Mutations in an antibody Fv modelled against human SUSD2

The starting design is an antibody Fv that sits across several loops and a helical patch of human Sushi domain-containing protein 2 (SUSD2). All structures here are computed, and every verdict on binding comes from a prediction about the interface, not a measurement.

Target sequence: RLASAFGDPHFVTFDGTNFTFNGRGEYVLLEAALTDLRVQARAQPGTMSNGTETRGTGLTAVAVQEGNSDVVEVRLANRTGGLEVLLNQEVLSFTEQSWMDLKGMFLSVAAGDRVSIMLASGAGLEVSVQGPFLSVSVLLPEKFLTHTHGLLGTLNNDPTDDFTLHSGRVLPPGTSPQELFLFGANWTVHNASSL

Starting design: VH: QVTLVESGGGVVQPGRSLRLSCAFSGFSLSTLGYTVGWIRQAPGKGLEWVAEIWYADEKRYNPALKSRFTISRDNSKNTLYLQMNSLRAEDTAVYFCARDRYFRNSGKAFDIWGQGTTVTVSS VL: DIQMTQSPSFLSASVGDRVSITCKASQGISSYVAWYQQKPGKAPKLLIYDASTLQSGVPDRFSGSGSGTDFTLTISSLQPEDFATYYCQQLHIYPLTFGQGTKLEIK

Structure prediction before any mutation:
């Protein structure tokens, strides 16, 4: 099942719910206790080529860890355009080969502007450049059914509970734009939980 | 019903300072997903965006004014402020406070305005 | 800074006319444009946001169109109460600049 986040930022949940959340900070896209999978993203204003700043926000970095795997971050490269990949906070080089076999995951880089990550569970991430922001796609195998939380929603074939707060409380269908902003802000990553 | 009331305008000499206030009723400044800010209009001229402040106290300024003007708020008084230092004749204007719905789906525009307070910088 | 250039700066028209005011951005701003009406001695009033979405309570003779760099405010049948100055504003890139204004006079 596929979920995605792109643009300023527009989210499509695993069950197909669409919403936009222009927060600033670090957020939980996905948590799945089944494999101890955690995916976090950073949202911030975009910087244009002339140094000016967008008013809206979008994703500029994404980080992933599953169980005791390495921690991988993919972020916009501020010097060269395209993407940087960090392993446990250290920048990786793909000049000699376009892939790496890491602890608990496999990475590949295409054209310097697309990164694919395959996790031991069979979960996958694809990250690409979209203007001043990232586009992120997350693909989960069927075993994750009923096991997901965060901004990408619950994977249970029921879109009506995709706006589930960290506490477990569900915002009702027809939630106002202001309440959707509360849902997004509810999934804020605090310093102690940051990857 | 949301209302915004500006105050603190007046006549001041160049080089002096002035603090404008904007009192909100029917809307809490701590409400997530909105911005509030200041727009000014010199006599006979168009509108000029001055600054805005987000609910998380994040601020943005017109670069021409950033060195002299400071936006702030006091949530306990539900009041927005603009501190204007080193005033110049070209700062003579009506100053409006306004609220913007920051949510993409609710529209990005200043949907509610105060009536303005006049600042005249004259020797 | 993004320049927002309105045309015309001054417009004279009769009641019942269809009028259009254009706004051109110096670079792409997607659809993040608002249109405001301002009468003398009053605060601006929001008419259109997101380039084409009509604000609640605004008559449907007002409409907006465009994306990217070129935007248009249209009044389909001009009424006596529509004399005012009209402003566009881009809300995409800081600073949030306005056009210079279009003064609409009713003959």
């Amino acid at each position: 099942r596929l979920a995605s986040a792109f643009g300023d930022p527009h989210f499509v949940t695993f069950d197909g719910t669409n919403f936009t959340f222009n927060g600033r900070g670090e957020y939980v896209l996905l948590e799945a206790a089944l494999t101890d999978l955690r995916v976090q993203a950073r949202a911030q204003p975009g910087t244009m080529s002339n140094g000016t700043e967008t008013r809206g926000t979008g994703l500029t970095a994404v980080a992933v860890q599953e169980g005791n795997s390495d921690v991988v971050e993919v972020r916009l490269a501020n010097r060269t355009g395209g993407l940087e990949v960090l392993l446990n906070q250290e920048v990786l080089s793909f000049t000699e080969q376009s892939w790496m076999d890491l602890k608990g995951m496999f990475l590949s880089v295409a054209a310097g502007d697309r990164v694919s990550i395959m996790l031991a569970s069979g979960a996958g991430l694809e990250v690409s450049v979209q203007g001043p922001f990232l586009s992120v796609s997350v693909l989960l195998p069927e075993k994750f059914l009923t096991h997901t939380h965060g901004l990408l929603g619950t994977l249970n074939n029921d879109p009506t509970d995709d706006f589930t707060l960290h506490s477990g409380r569900v915002l009702p269908p027809g939630t106002s734009p202001q309440e959707l902003f509360l849902f997004g802000a509810n999934w804020t990553v605090h310093n102690a939980s940051s990857l | 019903q949301v209302t915004l009331v500006e105050s603190g305008g007046g006549v001041v000499q160049p080089g002096r300072s002035l603090r404008l206030s904007c009192a909100f009723s029917g809307f809490s400044l701590s409400t997530l997903g909105y911005t509030v800010g200041w727009i000014r209009q010199a006599p006979g001229k168009g509108l000029e965006w001055v600054a805005e402040i987000w609910y998380a106290d994040e601020k943005r300024y017109n670069p021409a004014l950033k060195s002299r003007f400071t936006i702030s708020r006091d949530n306990s008084k539900n009041t927005l402020y603009l501190q204007m230092n080193s005033l110049r004749a070209e700062d003579t204007a009506v100053y409006f406070c306004a609220r913007d719905r920051y949510f993409r789906n609710s529209g990005k525009a200043f949907d509610i305005w105060g009536q303005g307070t006049t600042v005249t910088v004259s020797s | 800074d993004i320049q927002m250039t309105q045309s015309p700066s001054f417009l004279s028209a009769s009641v019942g006319d269809r009028v259009s005011i254009t706004c051109k951005a110096s670079q792409g701003i997607s659809s993040y444009v608002a249109w405001y009406q301002q009468k003398p001695g009053k605060a601006p009033k929001l008419l259109i946001y997101d380039a084409s979405t009509l604000q609640s309570g605004v008559p449907d003779r007002f409409s907006g169109s465009g994306s990217g760099t070129d935007f248009t405010l249209t009044i389909s049948s001009l009424q006596p109460e529509d004399f005012a100055t009209y402003y566009c504003q881009q809300l995409h890139i800081y600073p949030l600049t306005f056009g210079q204004g279009t003064k609409l006079e009713i003959k």

Numbering runs sequentially along each chain shown. Binder residues are marked VH or VL.

Target R55 is a focus of the interface. It forms salt bridges with VH E52 and VH D100 and lies against VL Y94 and VL L96, while its backbone hydrogen bonds to VL H92 and VH Y102. Target R24 rests against VH W54 and pairs with VH E58, but is also near the like charge of VH R60, which pairs with target E53. On the helical patch, VH F103 covers target P177, Q178 and F181, with help from VH L32, VH Y34 and VH Y55. Each step tests a mutation against the parent, the best design so far.

1. What happens to binding of SUSD2 when the binder carries VH A56E? Binding probably stays level, and the parent is kept. The alanine, in CDR-H2, has no steady contact with the target, and the glutamate only grazes target R24. VH E58 loses its salt bridge to that arginine, while VH Y102 trades its hydrogen bond to the target backbone at R55 for bonds at N22 and T57. Simply placing an acid near target R24 seems insufficient.

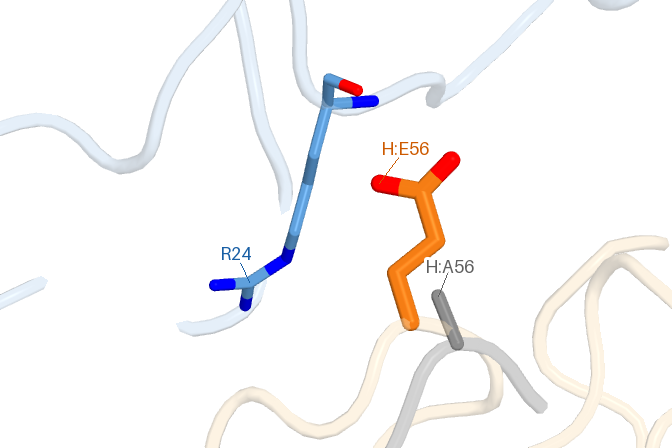
VH A56E beside target R24, with the old side chain in gray, the new one in orange and the target in blue. Throughout, dashed lines are the polar contacts of just the one model drawn; a bond that most other predictions lack is treated as absent in the text.

2. What would you predict for complex formation with VL L96E? It is predicted to be strongly disfavoured, so the leucine stays. In the parent, this CDR-L3 residue lies against target R55. The variant has no reliably modelled pose, so its contacts are unknown. Although glutamate can pair with arginine, this spot probably needs nonpolar packing and cannot repay the cost of stripping water from a charge.

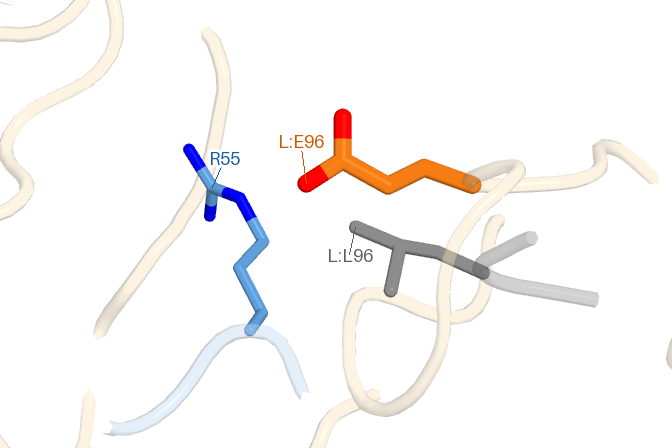
VL L96E, shown with target R55.

3. Is it true that VL Y94E would leave binding unaffected? No, predicted binding drops sharply, and the mutation is discarded. The CDR-L3 tyrosine rests against target T54 and R55, and its backbone hydrogen bonds to that of target E53. With glutamate, the Fv cannot be placed on the target with confidence. Glutamate could in principle make the same backbone bond, which suggests that the broad ring is what holds these loops together.

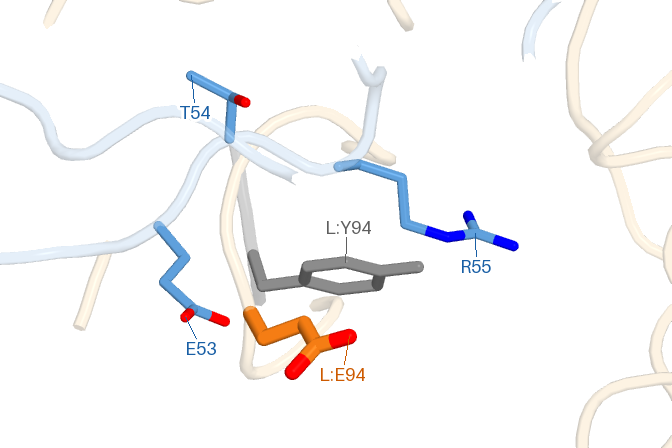
VL Y94E alongside target E53, T54 and R55.

4. Does VH A56D make this Fv a better binder? Yes, it is predicted to, and the variant becomes the parent. Where alanine has no steady partner, aspartate forms a salt bridge with target R24. As in step 1, VH E58 gives up its bridge to that arginine and VH Y102 its bond to the backbone of target R55. The shorter acid apparently positions its charge better than glutamate does.

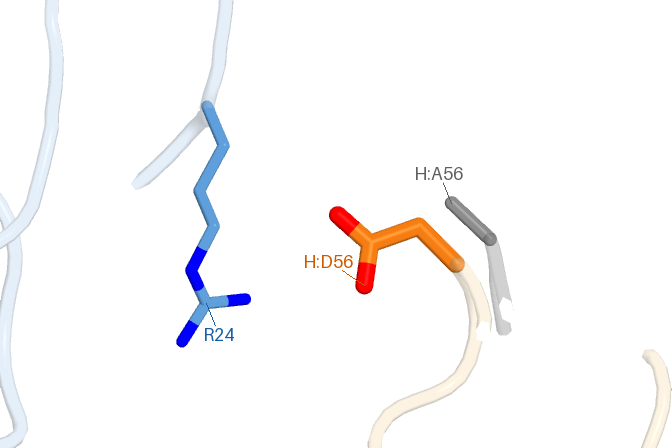
VH A56D next to target R24.

5. Does the VH T35W variant lose affinity for the target? No, predicted affinity is preserved, but with no gain the parent stands. The CDR-H1 threonine hardly reaches target R55, whereas tryptophan lies against both target R24 and R55. VH W54 gains contact with target F181, but VH D56 loses its salt bridge to target R24. There seems to be room for bulk here, though the added packing may only offset what is disturbed.

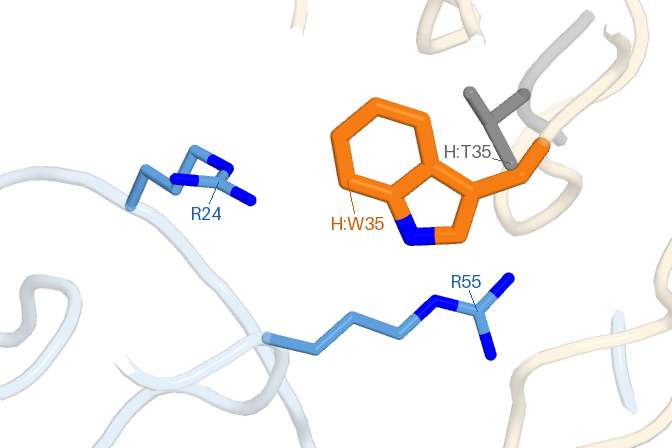
VH T35W with target R24 and R55.

6. Does VL H92S weaken the interaction with SUSD2? No, the modelled interaction is essentially unaffected, and the parent is retained. Histidine and serine make the same main-chain hydrogen bond from CDR-L3 to the backbone of target R55, which probably explains the tolerance. Elsewhere, VH T35 gains a hydrogen bond to target R55 and VH D56 loses its bridge to target R24.

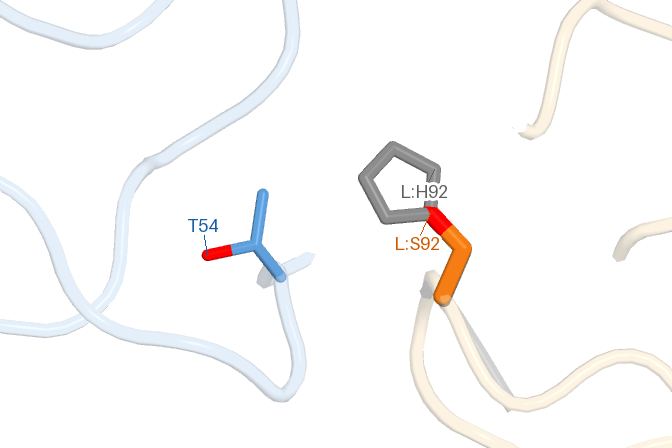
VL H92S near target T54.

7. What happens to binding when the Fv carries VH T35D? It probably improves greatly, and this variant, which also holds VH A56D, becomes the parent. Threonine's glancing contact with target R55 gives way to salt bridges with both target R24 and R55. VH W54 now meets target P45, VH Y55 meets target R24, and VH Y102 bonds to the backbone of target N22, although VH D56 loses its bridge. Tryptophan reaches the same arginines without benefit, so complementary charge is the likely source of the gain.

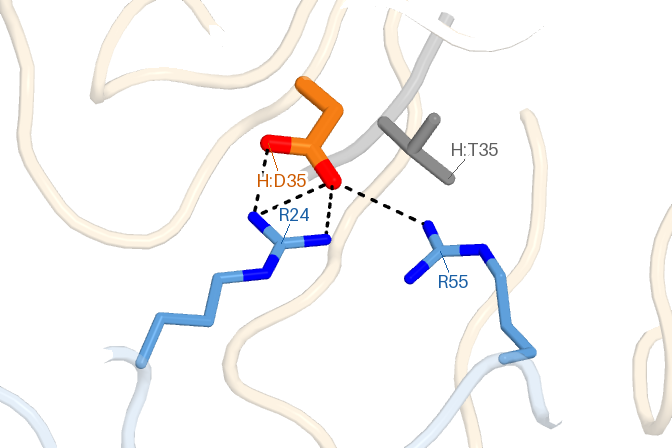
VH T35D with target R24 and R55.

8. How would you expect VH R104M to affect complex formation? It is predicted to leave it unaffected, so the parent stays. This CDR-H3 arginine only brushes target P177 on the helical patch. Methionine settles against the proline, with no other contact changing. The nonpolar match is reasonable but appears to add little.

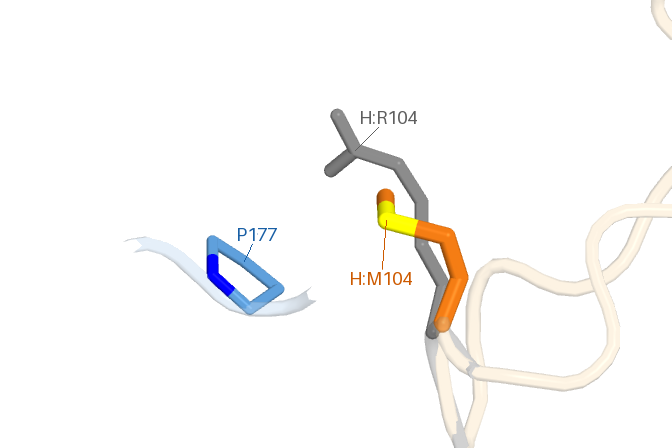
VH R104M beside target P177.

9. Is it true that VH Y102M would leave binding unchanged? No, computed binding falls steeply, and the tyrosine is kept. From CDR-H3, it contacts target N22, R24, R55 and F181 and hydrogen bonds to the N22 backbone. Methionine still touches the asparagine and the arginines, but loses that bond and target F181. VH D35 also loses its bridge to target R55, and VH F103 its contact with target F181. A rigid ring able to hydrogen bond may organise this junction of loops and helix as a flexible chain cannot.

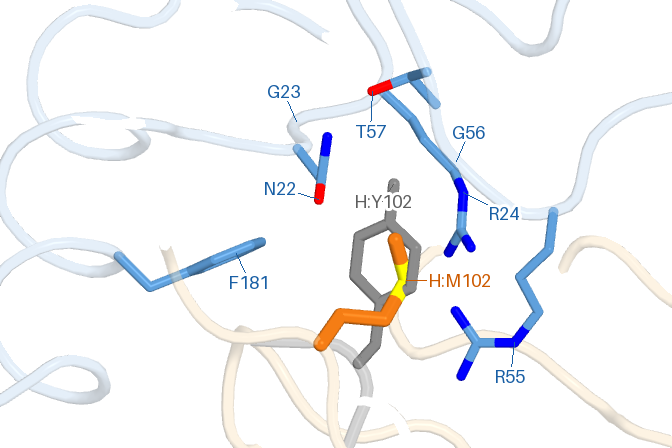
VH Y102M among target residues including N22, R24, R55 and F181.

10. Does VH F103M make for a better binder? No, it is predicted to make a far worse one, and it is dropped. The CDR-H3 phenylalanine spans target P177, Q178 and F181, while methionine no longer reaches P177. Farther away, VH D35 and VH E52 lose their salt bridges to target R55. The flat ring probably seats the Fv on the helix in a way that also supports the charged contacts.

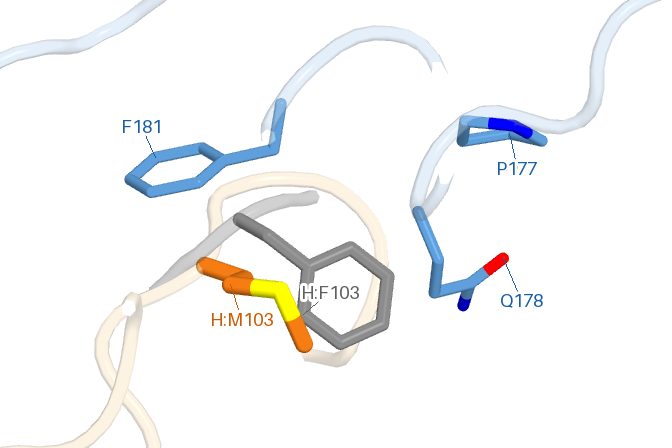
VH F103M with target P177, Q178 and F181.

11. Does the VH R104E variant lose affinity for SUSD2? No, affinity is expected to hold about level, and the parent is unchanged. Like methionine, glutamate turns arginine's marginal contact with target P177 into closer packing and alters nothing else. Reversing the charge does so little that electrostatics seems a minor factor here.

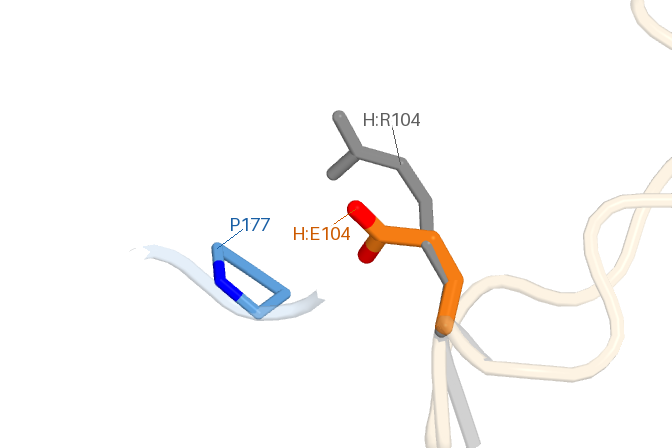
VH R104E beside target P177.

12. Does VH R104D weaken the interaction with the target? No, the modelled interaction tightens slightly, and the mutation joins the parent. Aspartate also rests against target P177, which arginine scarcely meets, while VL Y94 loses a hydrogen bond to target R55. Since methionine and glutamate make the same proline contact without benefit, the contacts do not explain this small gain.

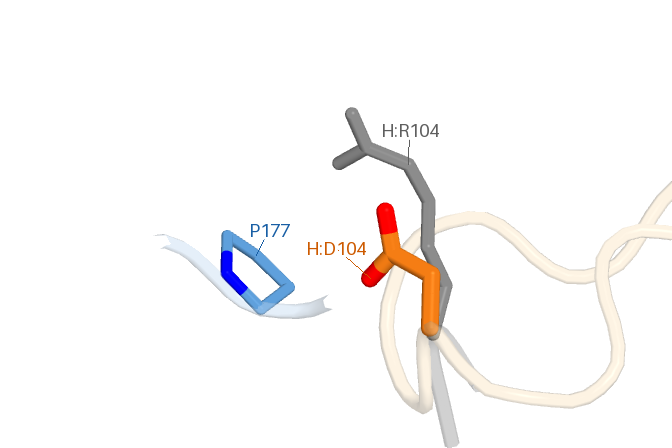
VH R104D beside target P177.

13. What happens to binding with VH Y34K? It probably deteriorates severely, so the parent stands. In the parent, this CDR-H1 tyrosine only skims target Q178, as does the lysine, so direct contact does not account for the loss. Elsewhere, target R24 loses VH D35 and VH Y55 and engages VH D56 and VH E58 instead, while VH Y102 loses its bond to target N22. The ring may support the surrounding loops, or a positive charge next to VH D35 may disturb its pairing.

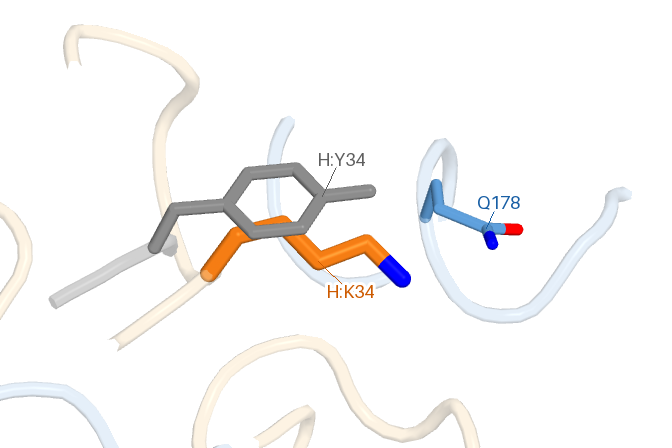
VH Y34K near target Q178.

14. What would you predict for complex formation with VH Y102H? It is predicted to be about unchanged, and the tyrosine is retained. Histidine keeps the contacts with target N22 and F181 and the bond to the N22 backbone. It gives up packing against the target arginines but adds hydrogen bonds to target N22 and R55. VH L32 gains contacts on the helix as VH D35 loses its bridge to target R24. Set beside methionine, this suggests that the position needs a ring that can hydrogen bond.

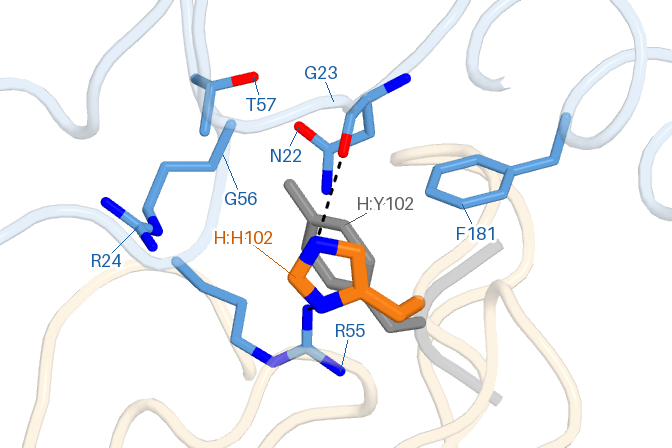
VH Y102H among target residues including N22, R24, R55 and F181.

The best design overall is the parent from step 12, VH T35D/A56D/R104D with VL unchanged. Its interface is confidently modelled, and it is predicted to bind far better than the start.

Final design: VH: QVTLVESGGGVVQPGRSLRLSCAFSGFSLSTLGYDVGWIRQAPGKGLEWVAEIWYDDEKRYNPALKSRFTISRDNSKNTLYLQMNSLRAEDTAVYFCARDRYFDNSGKAFDIWGQGTTVTVSS VL: DIQMTQSPSFLSASVGDRVSITCKASQGISSYVAWYQQKPGKAPKLLIYDASTLQSGVPDRFSGSGSGTDFTLTISSLQPEDFATYYCQQLHIYPLTFGQGTKLEIK

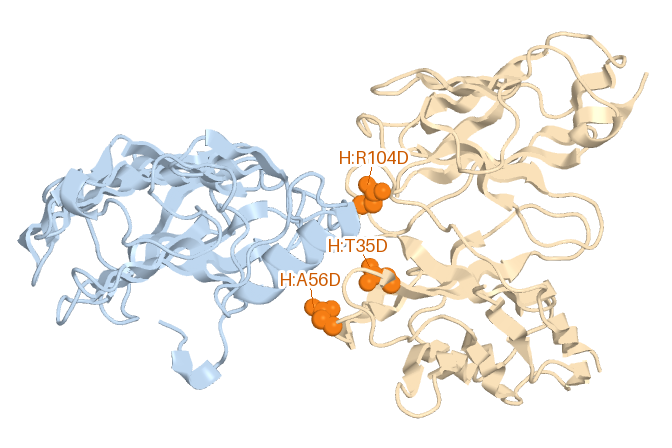
The whole final complex, with SUSD2 in pale blue, the Fv in pale orange and the side chains that differ from the start as orange spheres.

The predictions favour a binder that meets target R24 and R55 with well-placed acids and surrounds them with aromatic and nonpolar side chains. Aspartate at VH 35 brings the largest gain, and in the final model it pairs with target R24 while VH D100 pairs with target R55. Aspartate also does better than glutamate at VH 56, though its salt bridge does not persist, and slightly better at the tolerant VH 104.

For packing, the predictions favour tyrosine or histidine at VH 102, phenylalanine at VH 103 against the helix, and tyrosine at VL 94 and leucine at VL 96 against target R55. VL 92 acts through its backbone and accepts serine. The changes to avoid are methionine at VH 102 or VH 103, lysine in place of VH Y34, and glutamate at VL 94 or VL 96, however inviting the nearby arginine looks.